Mutating a minibinder against a CheW-like domain

The target was a CheW-like domain-containing protein from Verrucomicrobiota: MSRTHPHRPLPADLRAEWAADIARPPEIAAGREGRQRLLVARVGGDWLGFPPALVSATLPAGAVRRIPHRVSGTIEGLFNADGRIVACVNLERLLKTSPAGSEDGAAARMLILQWRHTQAAVRVRSALGLEEIDLSALQKLRDDASAPLAGVSRGVVMHASRPVVCLDGERLVASLQEAIE

The starting design was a minibinder of 73 residues: GEYVPFNLEAYERVAEFFRRKGLDEPREREAVRRRFEELKRRGGLTREEFAEEFVDLADAILLRRMEERRRRQ

Backbone model:
């Protein structure tokens, strides 16, 4: 028997160990009630926290083809998301977010949102990524806040010195679905 | 078994696994991203099936590194 083949990269026991590690379900914050990871992104002049389960991808912002005869400005048009055509929803208009400041740049990213068999694209000006948000600190939005935004919101929390409006996934999806249909 | 939701969190967990194992050279990070997108298009994977796909990828990466080292000697 020759000395062992130098090219058995993962022995069976190590393969099993790595597979078990990758297969382990994510730990829901069972020991830390009120904490949740949200994707935090800038939409207009507001920081919004998206449920991560709703976000299937981030892509560079790109061309959106206008749909003829749309009366409302809530649908920007159609976006090609890596070969799949999806509606691009103008979230700033749908949710009537605060206006972007002069120092906010143009939208740099598309978030691809997915629920059931539906996808939509939304422009964001920047994204902080997944942040751990302490939802036990939720407060009501101010009385002068946008009613559409409040309607899809769980509340606002201060996170890293920023007010982050934490979105309710089911209500956001309902609003998006109405805008697309 | 339980099916994998192909979302951003699932991607980041597996990418972090590869980073922790030192399998994160730029082309290897791209291979992880590409495999995730391929599996996402296919869908319908349990956590165990998903894990096997990525362990297979890790094997392939390590084998390629070994072959490249031999070729350069």
């Amino acid at each position: 028997m020759s000395r062992t083949h130098p090219h058995r990269p993962l022995p069976a026991d190590l393969r099993a160990e790595w597979a078990a590690d990758i297969a382990r379900p994510p730990e829901i914050a069972a020991g830390r009630e009120g904490r949740q990871r949200l994707l935090v992104a800038r939409v207009g002049g507001d920081w919004l926290g998206f449920p991560p389960a709703l976000v299937s991808a981030t892509l560079p912002a790109g061309a959106v083809r206008r749909i003829p005869h749309r009366v409302s400005g809530t649908i920007e048009g159609l976006f090609n998301a890596d070969g799949r055509i999806v509606a691009c929803v103008n979230l700033e208009r749908l949710l009537k977010t605060s206006p972007a400041g002069s120092e906010d740049g143009a939208a740099a990213r598309m978030l691809i949102l997915q629920w059931r068999h539906t996808q939509a694209a939304v422009r964001v000006r920047s994204a902080l990524g997944l942040e751990e948000i302490d939802l036990s600190a939720l407060q009501k939005l101010r009385d002068d806040a946008s009613a559409p935004l409040a309607g899809v919101s769980r509340g606002v929390v201060m996170h890293a010195s920023r007010p982050v409006v934490c979105l309710d996934g089911e209500r956001l999806v309902a609003s998006l679905q109405e805008a697309i249909e | 078994g339980e099916y994998v939701p192909f979302n951003l969190e699932a991607y980041e967990r597996v990418a972090e696994f590869f980073r922790r194992k030192g399998l994160d050279e730029p082309r290897e990070r791209e291979a992880v991203r590409r495999r995730f997108e391929e599996l996402k298009r296919r869908g319908g994977l349990t956590r165990e099936e998903f894990a096997e796909e990525f362990v297979d990828l890790a094997d392939a990466i390590l084998l390629r590194r070994m072959e490249e080292r031999r070729r350069r000697q």

The site centred on a target helix bearing Arg15, Trp18, Ala19, Asp21, Ile22 and Ala23, flanked by proline-rich loops. The binder met it mainly with its first and third helices. All structures and binding effects described here were computed, and none was measured. Each mutant was compared with its parent, the best design up to that point.

The first mutant had tryptophan in place of binder Phe50, which lay in the third helix against target Ile22. Predicted binding was much stronger, and the mutant became the parent. Trp50 still touched Ile22, but new contacts appeared far away: binder Asn7 hydrogen-bonded to the backbone of target Ala53, and binder Leu8 met target Pro52 and Val55. The larger ring may have altered how the whole binder sat.

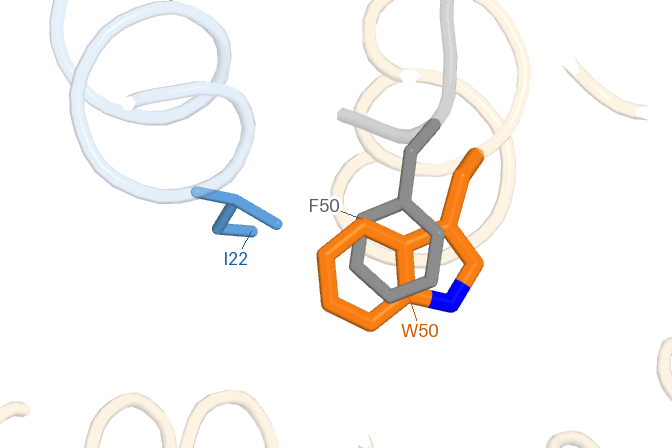
Tryptophan in place of binder Phe50 near target Ile22, with the old side chain gray, the new one orange and target residues blue. The close-ups each come from a single predicted structure, whose polar contacts are dashed; some don't hold up in repeat predictions, and the text doesn't count them.

Glutamine was then put in place of Glu9, a residue in the binder's first helix that touched target Pro52 and Ala53 and shared a backbone hydrogen bond with Pro52. Predicted binding was much weaker. The complex could not be modelled with confidence, so no contacts were available to explain the result.

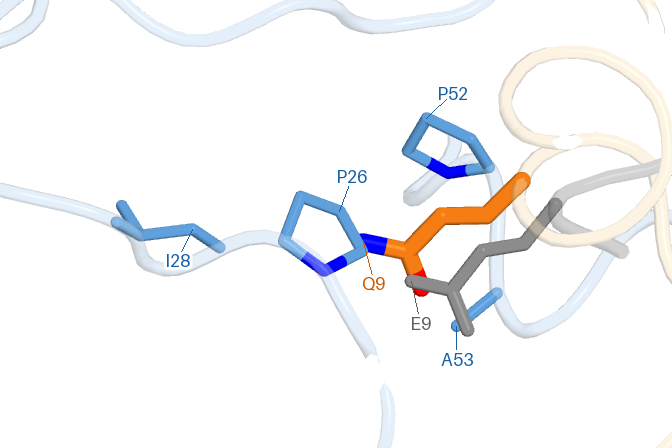
Glutamine in place of binder Glu9, with target Pro26, Pro52 and Ala53.

Another mutant combined tyrosine in place of binder Leu23, a loop residue grazing target Trp18, with aspartate in place of binder Glu48, which grazed target Ala23 from the third helix. The pair greatly weakened predicted binding. Again no reliable arrangement emerged, and the mutations' effects could not be separated.

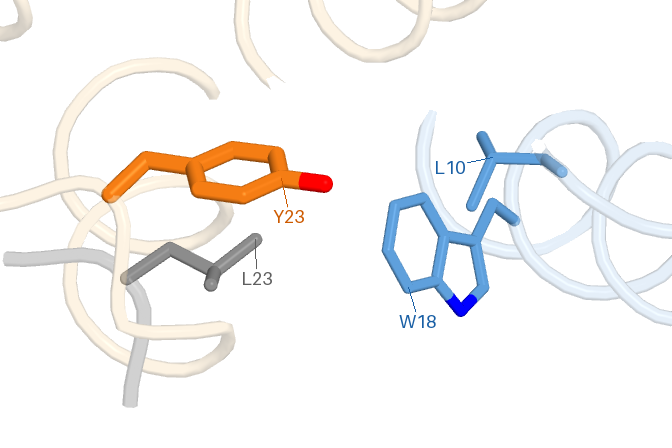
Tyrosine in place of binder Leu23, with target Leu10 and Trp18.

Methionine was tried in place of binder Leu8. From the first helix, this leucine contacted target Leu39, Pro52, Val55 and Leu130 and formed a backbone hydrogen bond with Val55. Predicted binding was weaker. Met8 kept all these contacts, which left the loss unexplained, although compact, branched leucine may fit the hydrophobic patch better than a flexible chain.

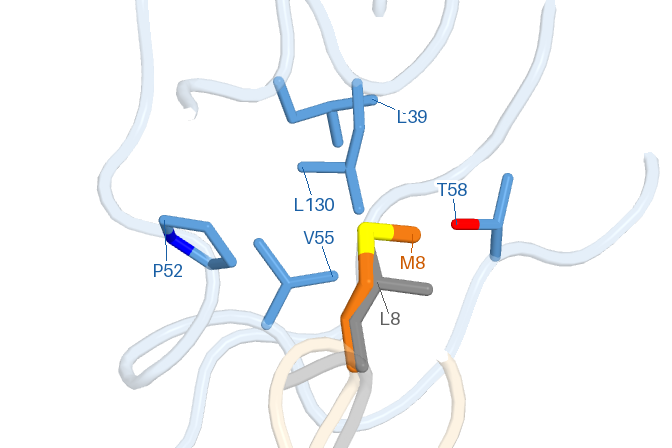
Methionine in place of binder Leu8, among target Leu39, Pro52, Val55 and Leu130.

Next came glutamate in place of binder Ala51, a third-helix residue lying against target Ala19, Ile22 and Ala23. The mutant was predicted to bind more weakly. Both Glu51 and binder Arg47 lost touch with target Ala23, and binder Arg13 lost its hydrogen bond to the backbone of target Arg24. New salt bridges elsewhere did not compensate. A long, charged side chain probably suited this close nonpolar contact poorly.

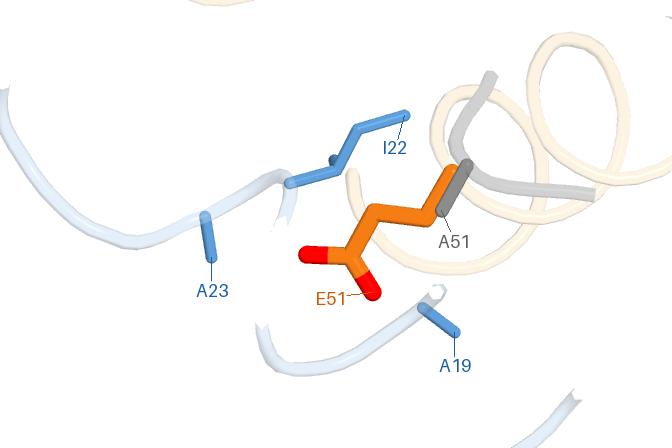
Glutamate in place of binder Ala51, with target Ala19, Ile22 and Ala23.

Farther along that helix, methionine was put in place of binder Asp59. The aspartate formed a salt bridge with target Arg8, touched target Leu10 and accepted a hydrogen bond from its backbone. Predicted binding weakened. Met59 lay against target Pro9, Leu10 and Trp18 but could make neither polar interaction, and binder Leu62 lost target Pro9. The added nonpolar contact apparently did not repay these losses.

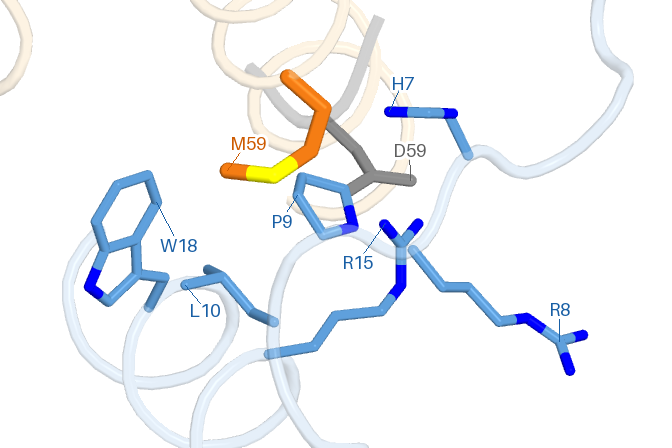
Methionine in place of binder Asp59, with target Arg8, Pro9, Leu10 and Trp18.

Phenylalanine was also tried in place of binder Asp59, the partner of target Arg8 and Leu10. Predicted binding was weaker here too. The ring touched target Leu10, Arg15 and Trp18, while binder Leu62 and Leu63 came away from the target's Pro9 loop. Both replacements suggested that an acid was better suited to these arginine-rich surroundings.

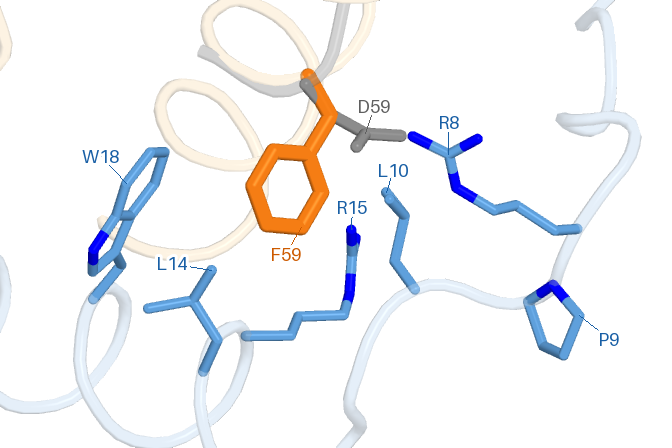
Phenylalanine in place of binder Asp59, with target Arg8, Leu10, Arg15 and Trp18.

Glutamine in place of binder Glu9, beside target Pro52 and Ala53, was then paired with serine in place of binder Arg13, which hydrogen-bonded from the first helix to the backbone of target Arg24. Predicted binding was stronger, and this mutant became the parent. Gln9 kept its contacts with Pro52 and Ala53 but lost the backbone hydrogen bond, and both new residues touched target Pro26. Since Gln9 alone had fared badly in the same parent, its effect depended on position 13. Perhaps the small serine let the helix settle against the loop, although Ser13 was never tested alone.

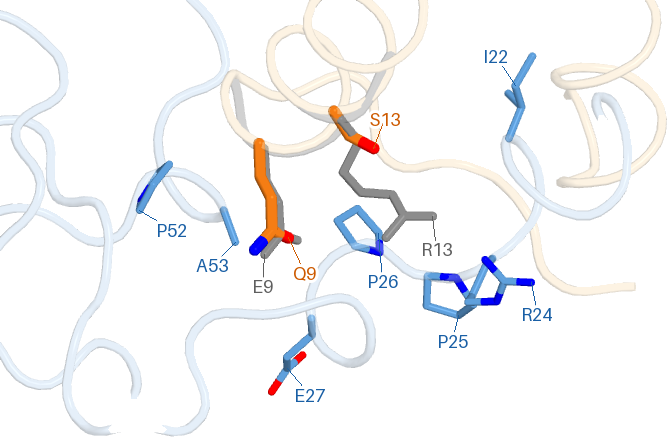
Glutamine in place of binder Glu9 and serine in place of Arg13, with target Arg24, Pro26, Pro52 and Ala53.

The following mutant had aspartate in place of binder Glu16, which grazed target Arg37 from the first helix; phenylalanine in place of binder Trp50, against target Ile22; and glutamate in place of binder Asp59, which touched and hydrogen-bonded to target Leu10. Together they strengthened predicted binding, and all were carried forward. Asp16 formed a salt bridge with target Arg37. Glu59 gave up the hydrogen bond but bridged to target Arg15, while Phe50 stayed on Ile22. Better charge pairing was a plausible cause, though no single mutation could be credited. Tryptophan was evidently dispensable in this combination.

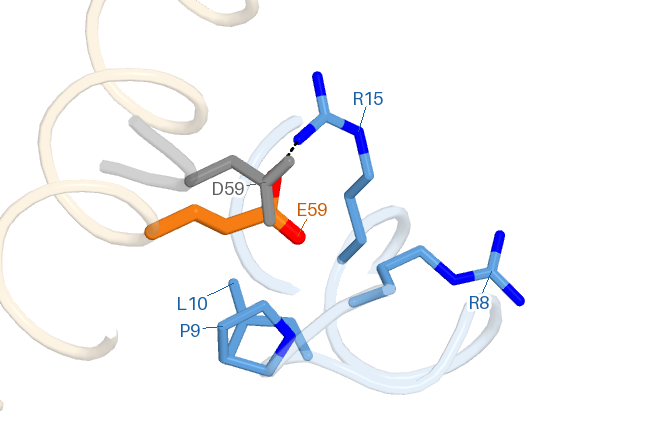
Glutamate in place of binder Asp59, with target Arg8, Pro9, Leu10 and Arg15.

Alanine was put in place of binder Met66, which only brushed target Pro6 and Pro9 from late in the third helix. Predicted binding was essentially unchanged, and the parent was kept. Ala66 made no lasting contact, suggesting that this edge of the interface contributed little.

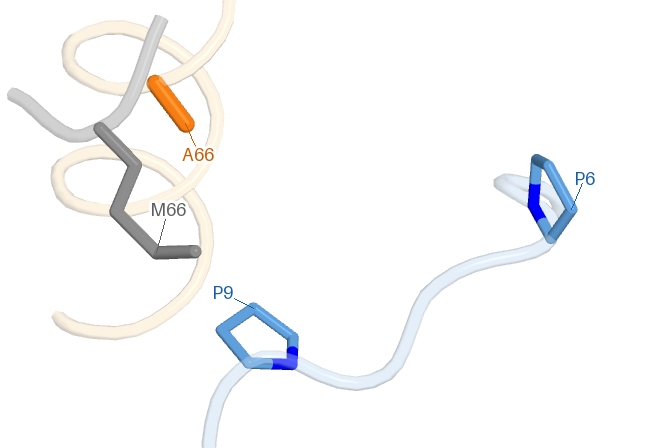
Alanine in place of binder Met66, with target Pro6 and Pro9.

Leucine was tried in place of Tyr3, in the binder's N-terminal loop, which had no consistent contact with the target. Predicted binding stayed about the same, so the parent remained. Leu3 also lay clear of the target, which probably explained the indifference.

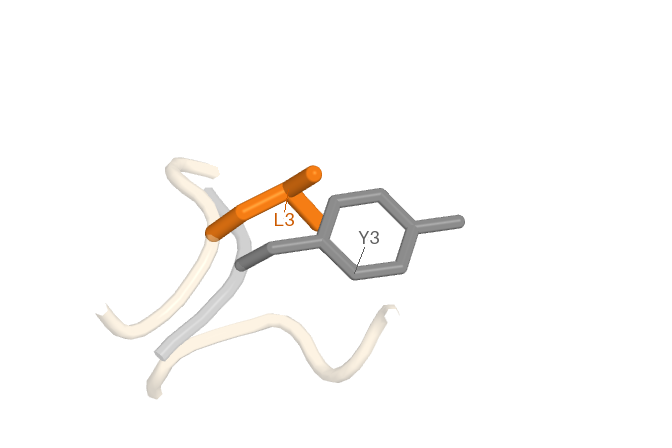
Leucine in place of binder Tyr3, with no target residue close enough to be drawn.

One mutant paired leucine in place of binder Glu12 with tyrosine in place of binder Glu59. Glu12, in the first helix, touched target Leu130 and formed a salt bridge with target Arg37; Glu59 touched target Leu10 and bridged to target Arg15. Predicted binding was far weaker. Leu12 added contact with target Pro52, and Tyr59 met target Pro9 and hydrogen-bonded to the backbone of target Arg8, but both salt bridges vanished. Binder Arg20 also came near the like-charged target Arg24. Earlier results cast suspicion on position 59 without isolating it.

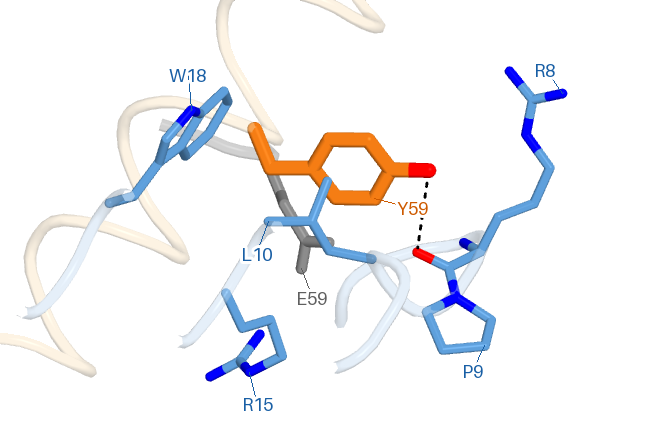
Tyrosine in place of binder Glu59, with target Arg8, Pro9, Leu10 and Arg15.

Methionine was then put in place of binder Glu12, the neighbour of target Arg37 and Leu130. Predicted binding became stronger, making this mutant the parent. Met12 gave up the salt bridge but lay against target Arg37, Pro52 and Leu130. A flexible nonpolar chain probably suited the proline, the leucine and the hydrocarbon stem of the arginine, whose charge binder Asp16 could still balance.

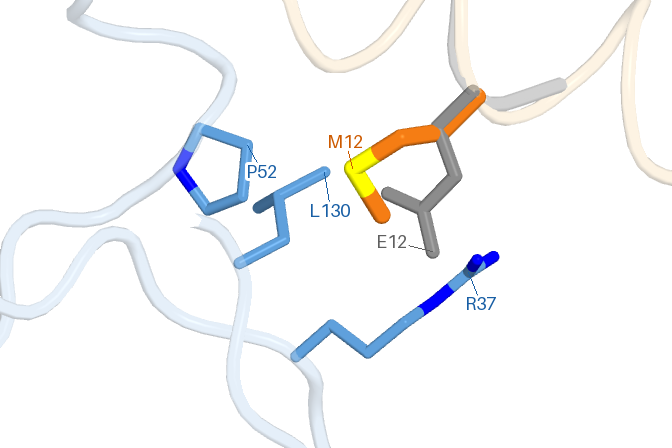
Methionine in place of binder Glu12, with target Arg37, Pro52 and Leu130.

Glutamine was tried in place of binder Asp16, which formed a salt bridge with target Arg37. The result was much weaker predicted binding. Neutral Gln16 made no persistent target contact. With the acid at position 12 already gone, the mutation probably removed the arginine's remaining charge partner.

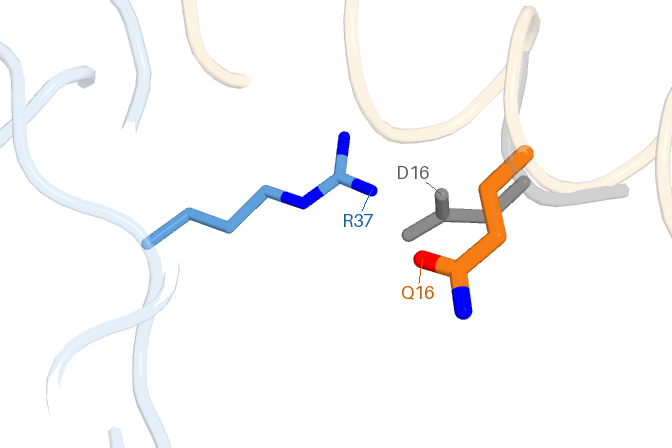
Glutamine in place of binder Asp16, with target Arg37.

A third-helix mutant had phenylalanine in place of binder Arg47, which touched target Ala23 and Pro25; tryptophan in place of binder Glu59, which touched target Pro9 and Leu10 and bridged to Arg15; and leucine in place of binder Met66, on target Pro9. Predicted binding was much weaker. Phe47 lost contact, and Leu66 only grazed target Arg8. Trp59 spread over the target from Arg8 to Pro11 and reached Trp18, but the salt bridge was gone and binder Leu62 lost target Pro9. Blame could not be apportioned, though the result fitted a preference for acid at position 59.

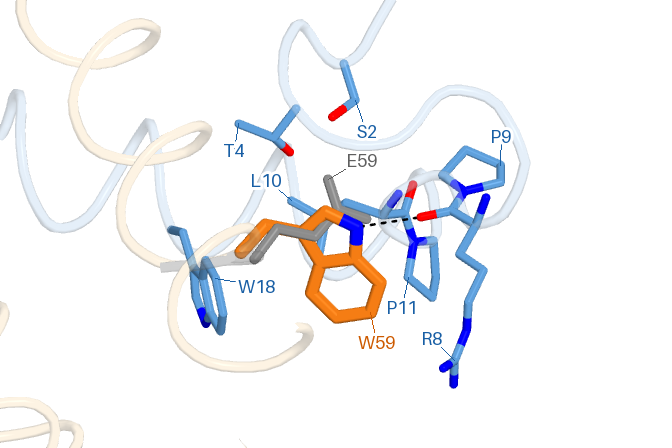
Tryptophan in place of binder Glu59, with target Arg8, Pro9, Leu10, Pro11 and Trp18.

Alanine was put in place of binder Leu62, a third-helix residue contacting target Pro9, Leu10 and Trp18. This greatly weakened predicted binding. Ala62 reached only Pro9, so the shorter side chain probably left a gap in a hydrophobic cluster joining the target's loop and helix.

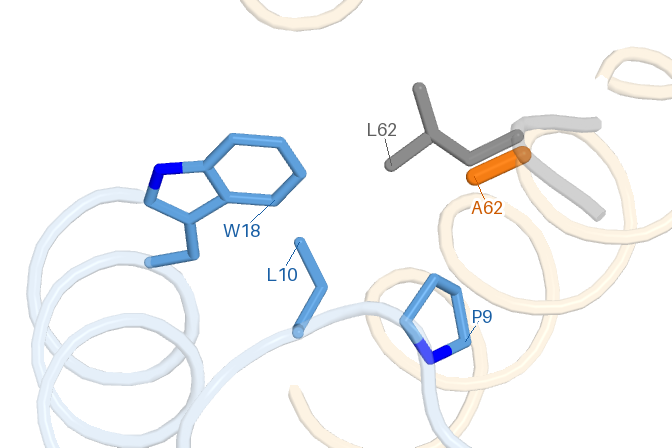
Alanine in place of binder Leu62, with target Pro9, Leu10 and Trp18.

Phenylalanine in place of binder Leu8 was combined with tryptophan in place of binder Met12. Both old residues touched target Pro52 and Leu130, with Leu8 also on target Leu39 and Val55, and Met12 on target Arg37. Predicted binding was far weaker. Phe8 shifted toward target Ser56 and Ala57, and Trp12 toward target Leu39 and Gly129. Both left Pro52, and the hydrogen bonds from binder Asn7, Leu8 and Lys40 to the target backbone disappeared. Together the rings were probably too bulky for this patch.

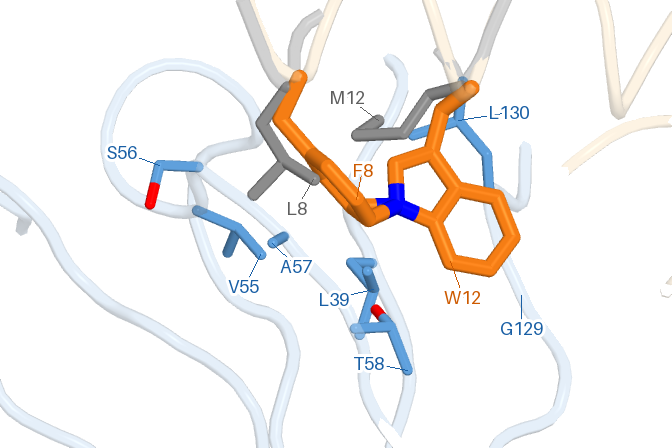
Phenylalanine in place of binder Leu8 and tryptophan in place of Met12, with the old binder overlaid on the new pose near target Leu39, Val55, Ser56 and Leu130.

Another mutant carried tyrosine in place of binder Lys21, on target Trp18; tyrosine in place of binder Arg47, on target Ala23 and Pro25; and methionine in place of binder Phe54, which grazed target Ile22. Predicted binding was weaker. Each new residue kept its predecessor's contacts, Tyr47 added target Pro26, and binder Met66 lost target Pro9. These small shifts offered no clear explanation.

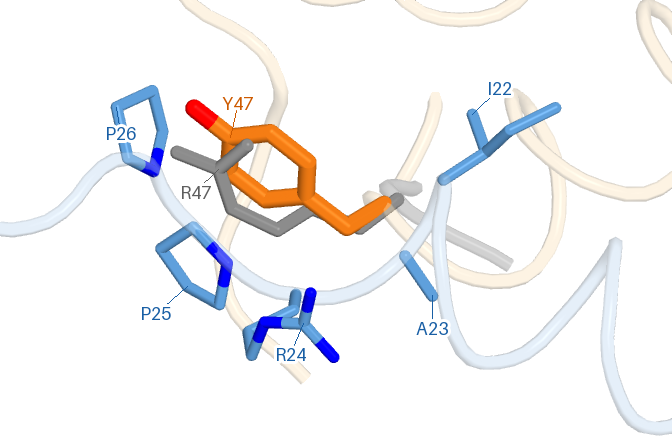
Tyrosine in place of binder Arg47, with target Ala23, Pro25 and Pro26.

The best design overall carried Gln9, Met12, Ser13, Asp16 and Glu59, with position 50 back at phenylalanine. Its interface was modelled with confidence, and its predicted binding was much stronger than that of the starting design: GEYVPFNLQAYMSVADFFRRKGLDEPREREAVRRRFEELKRRGGLTREEFAEEFVDLAEAILLRRMEERRRRQ

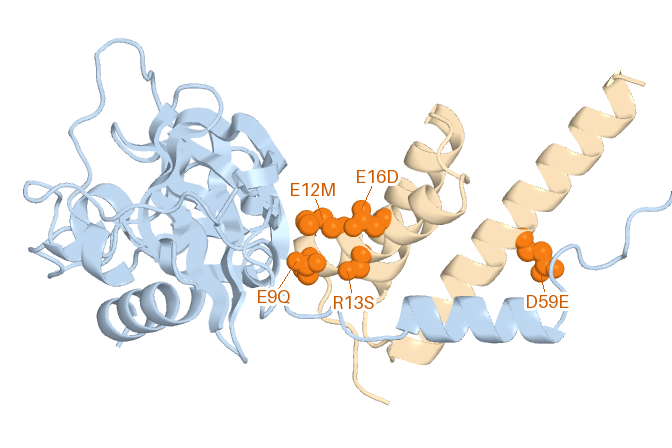
The whole final complex, with the target pale blue, the binder pale orange and side chains that differ from the start as orange spheres.

For this target, the predictions favored nonpolar side chains of moderate size on two hydrophobic patches. Binder Leu8 and Met12 covered the patch around target Pro52 and Leu130, while binder Leu62 met target Pro9, Leu10 and Trp18. Between them, binder Phe17, Val55, an aromatic residue at 50 and a small one at 51 lay along the target helix, although the first two were never varied. Acids were favored at binder position 16, facing target Arg37, and at 59, near target Arg15. Binder Gln9 was favored in company with Ser13, and positions 3 and 66 each tolerated a substitution. The predictions argued against replacing either acid with a neutral residue, shortening Leu62, putting glutamate at 51, or placing rings at both 8 and 12.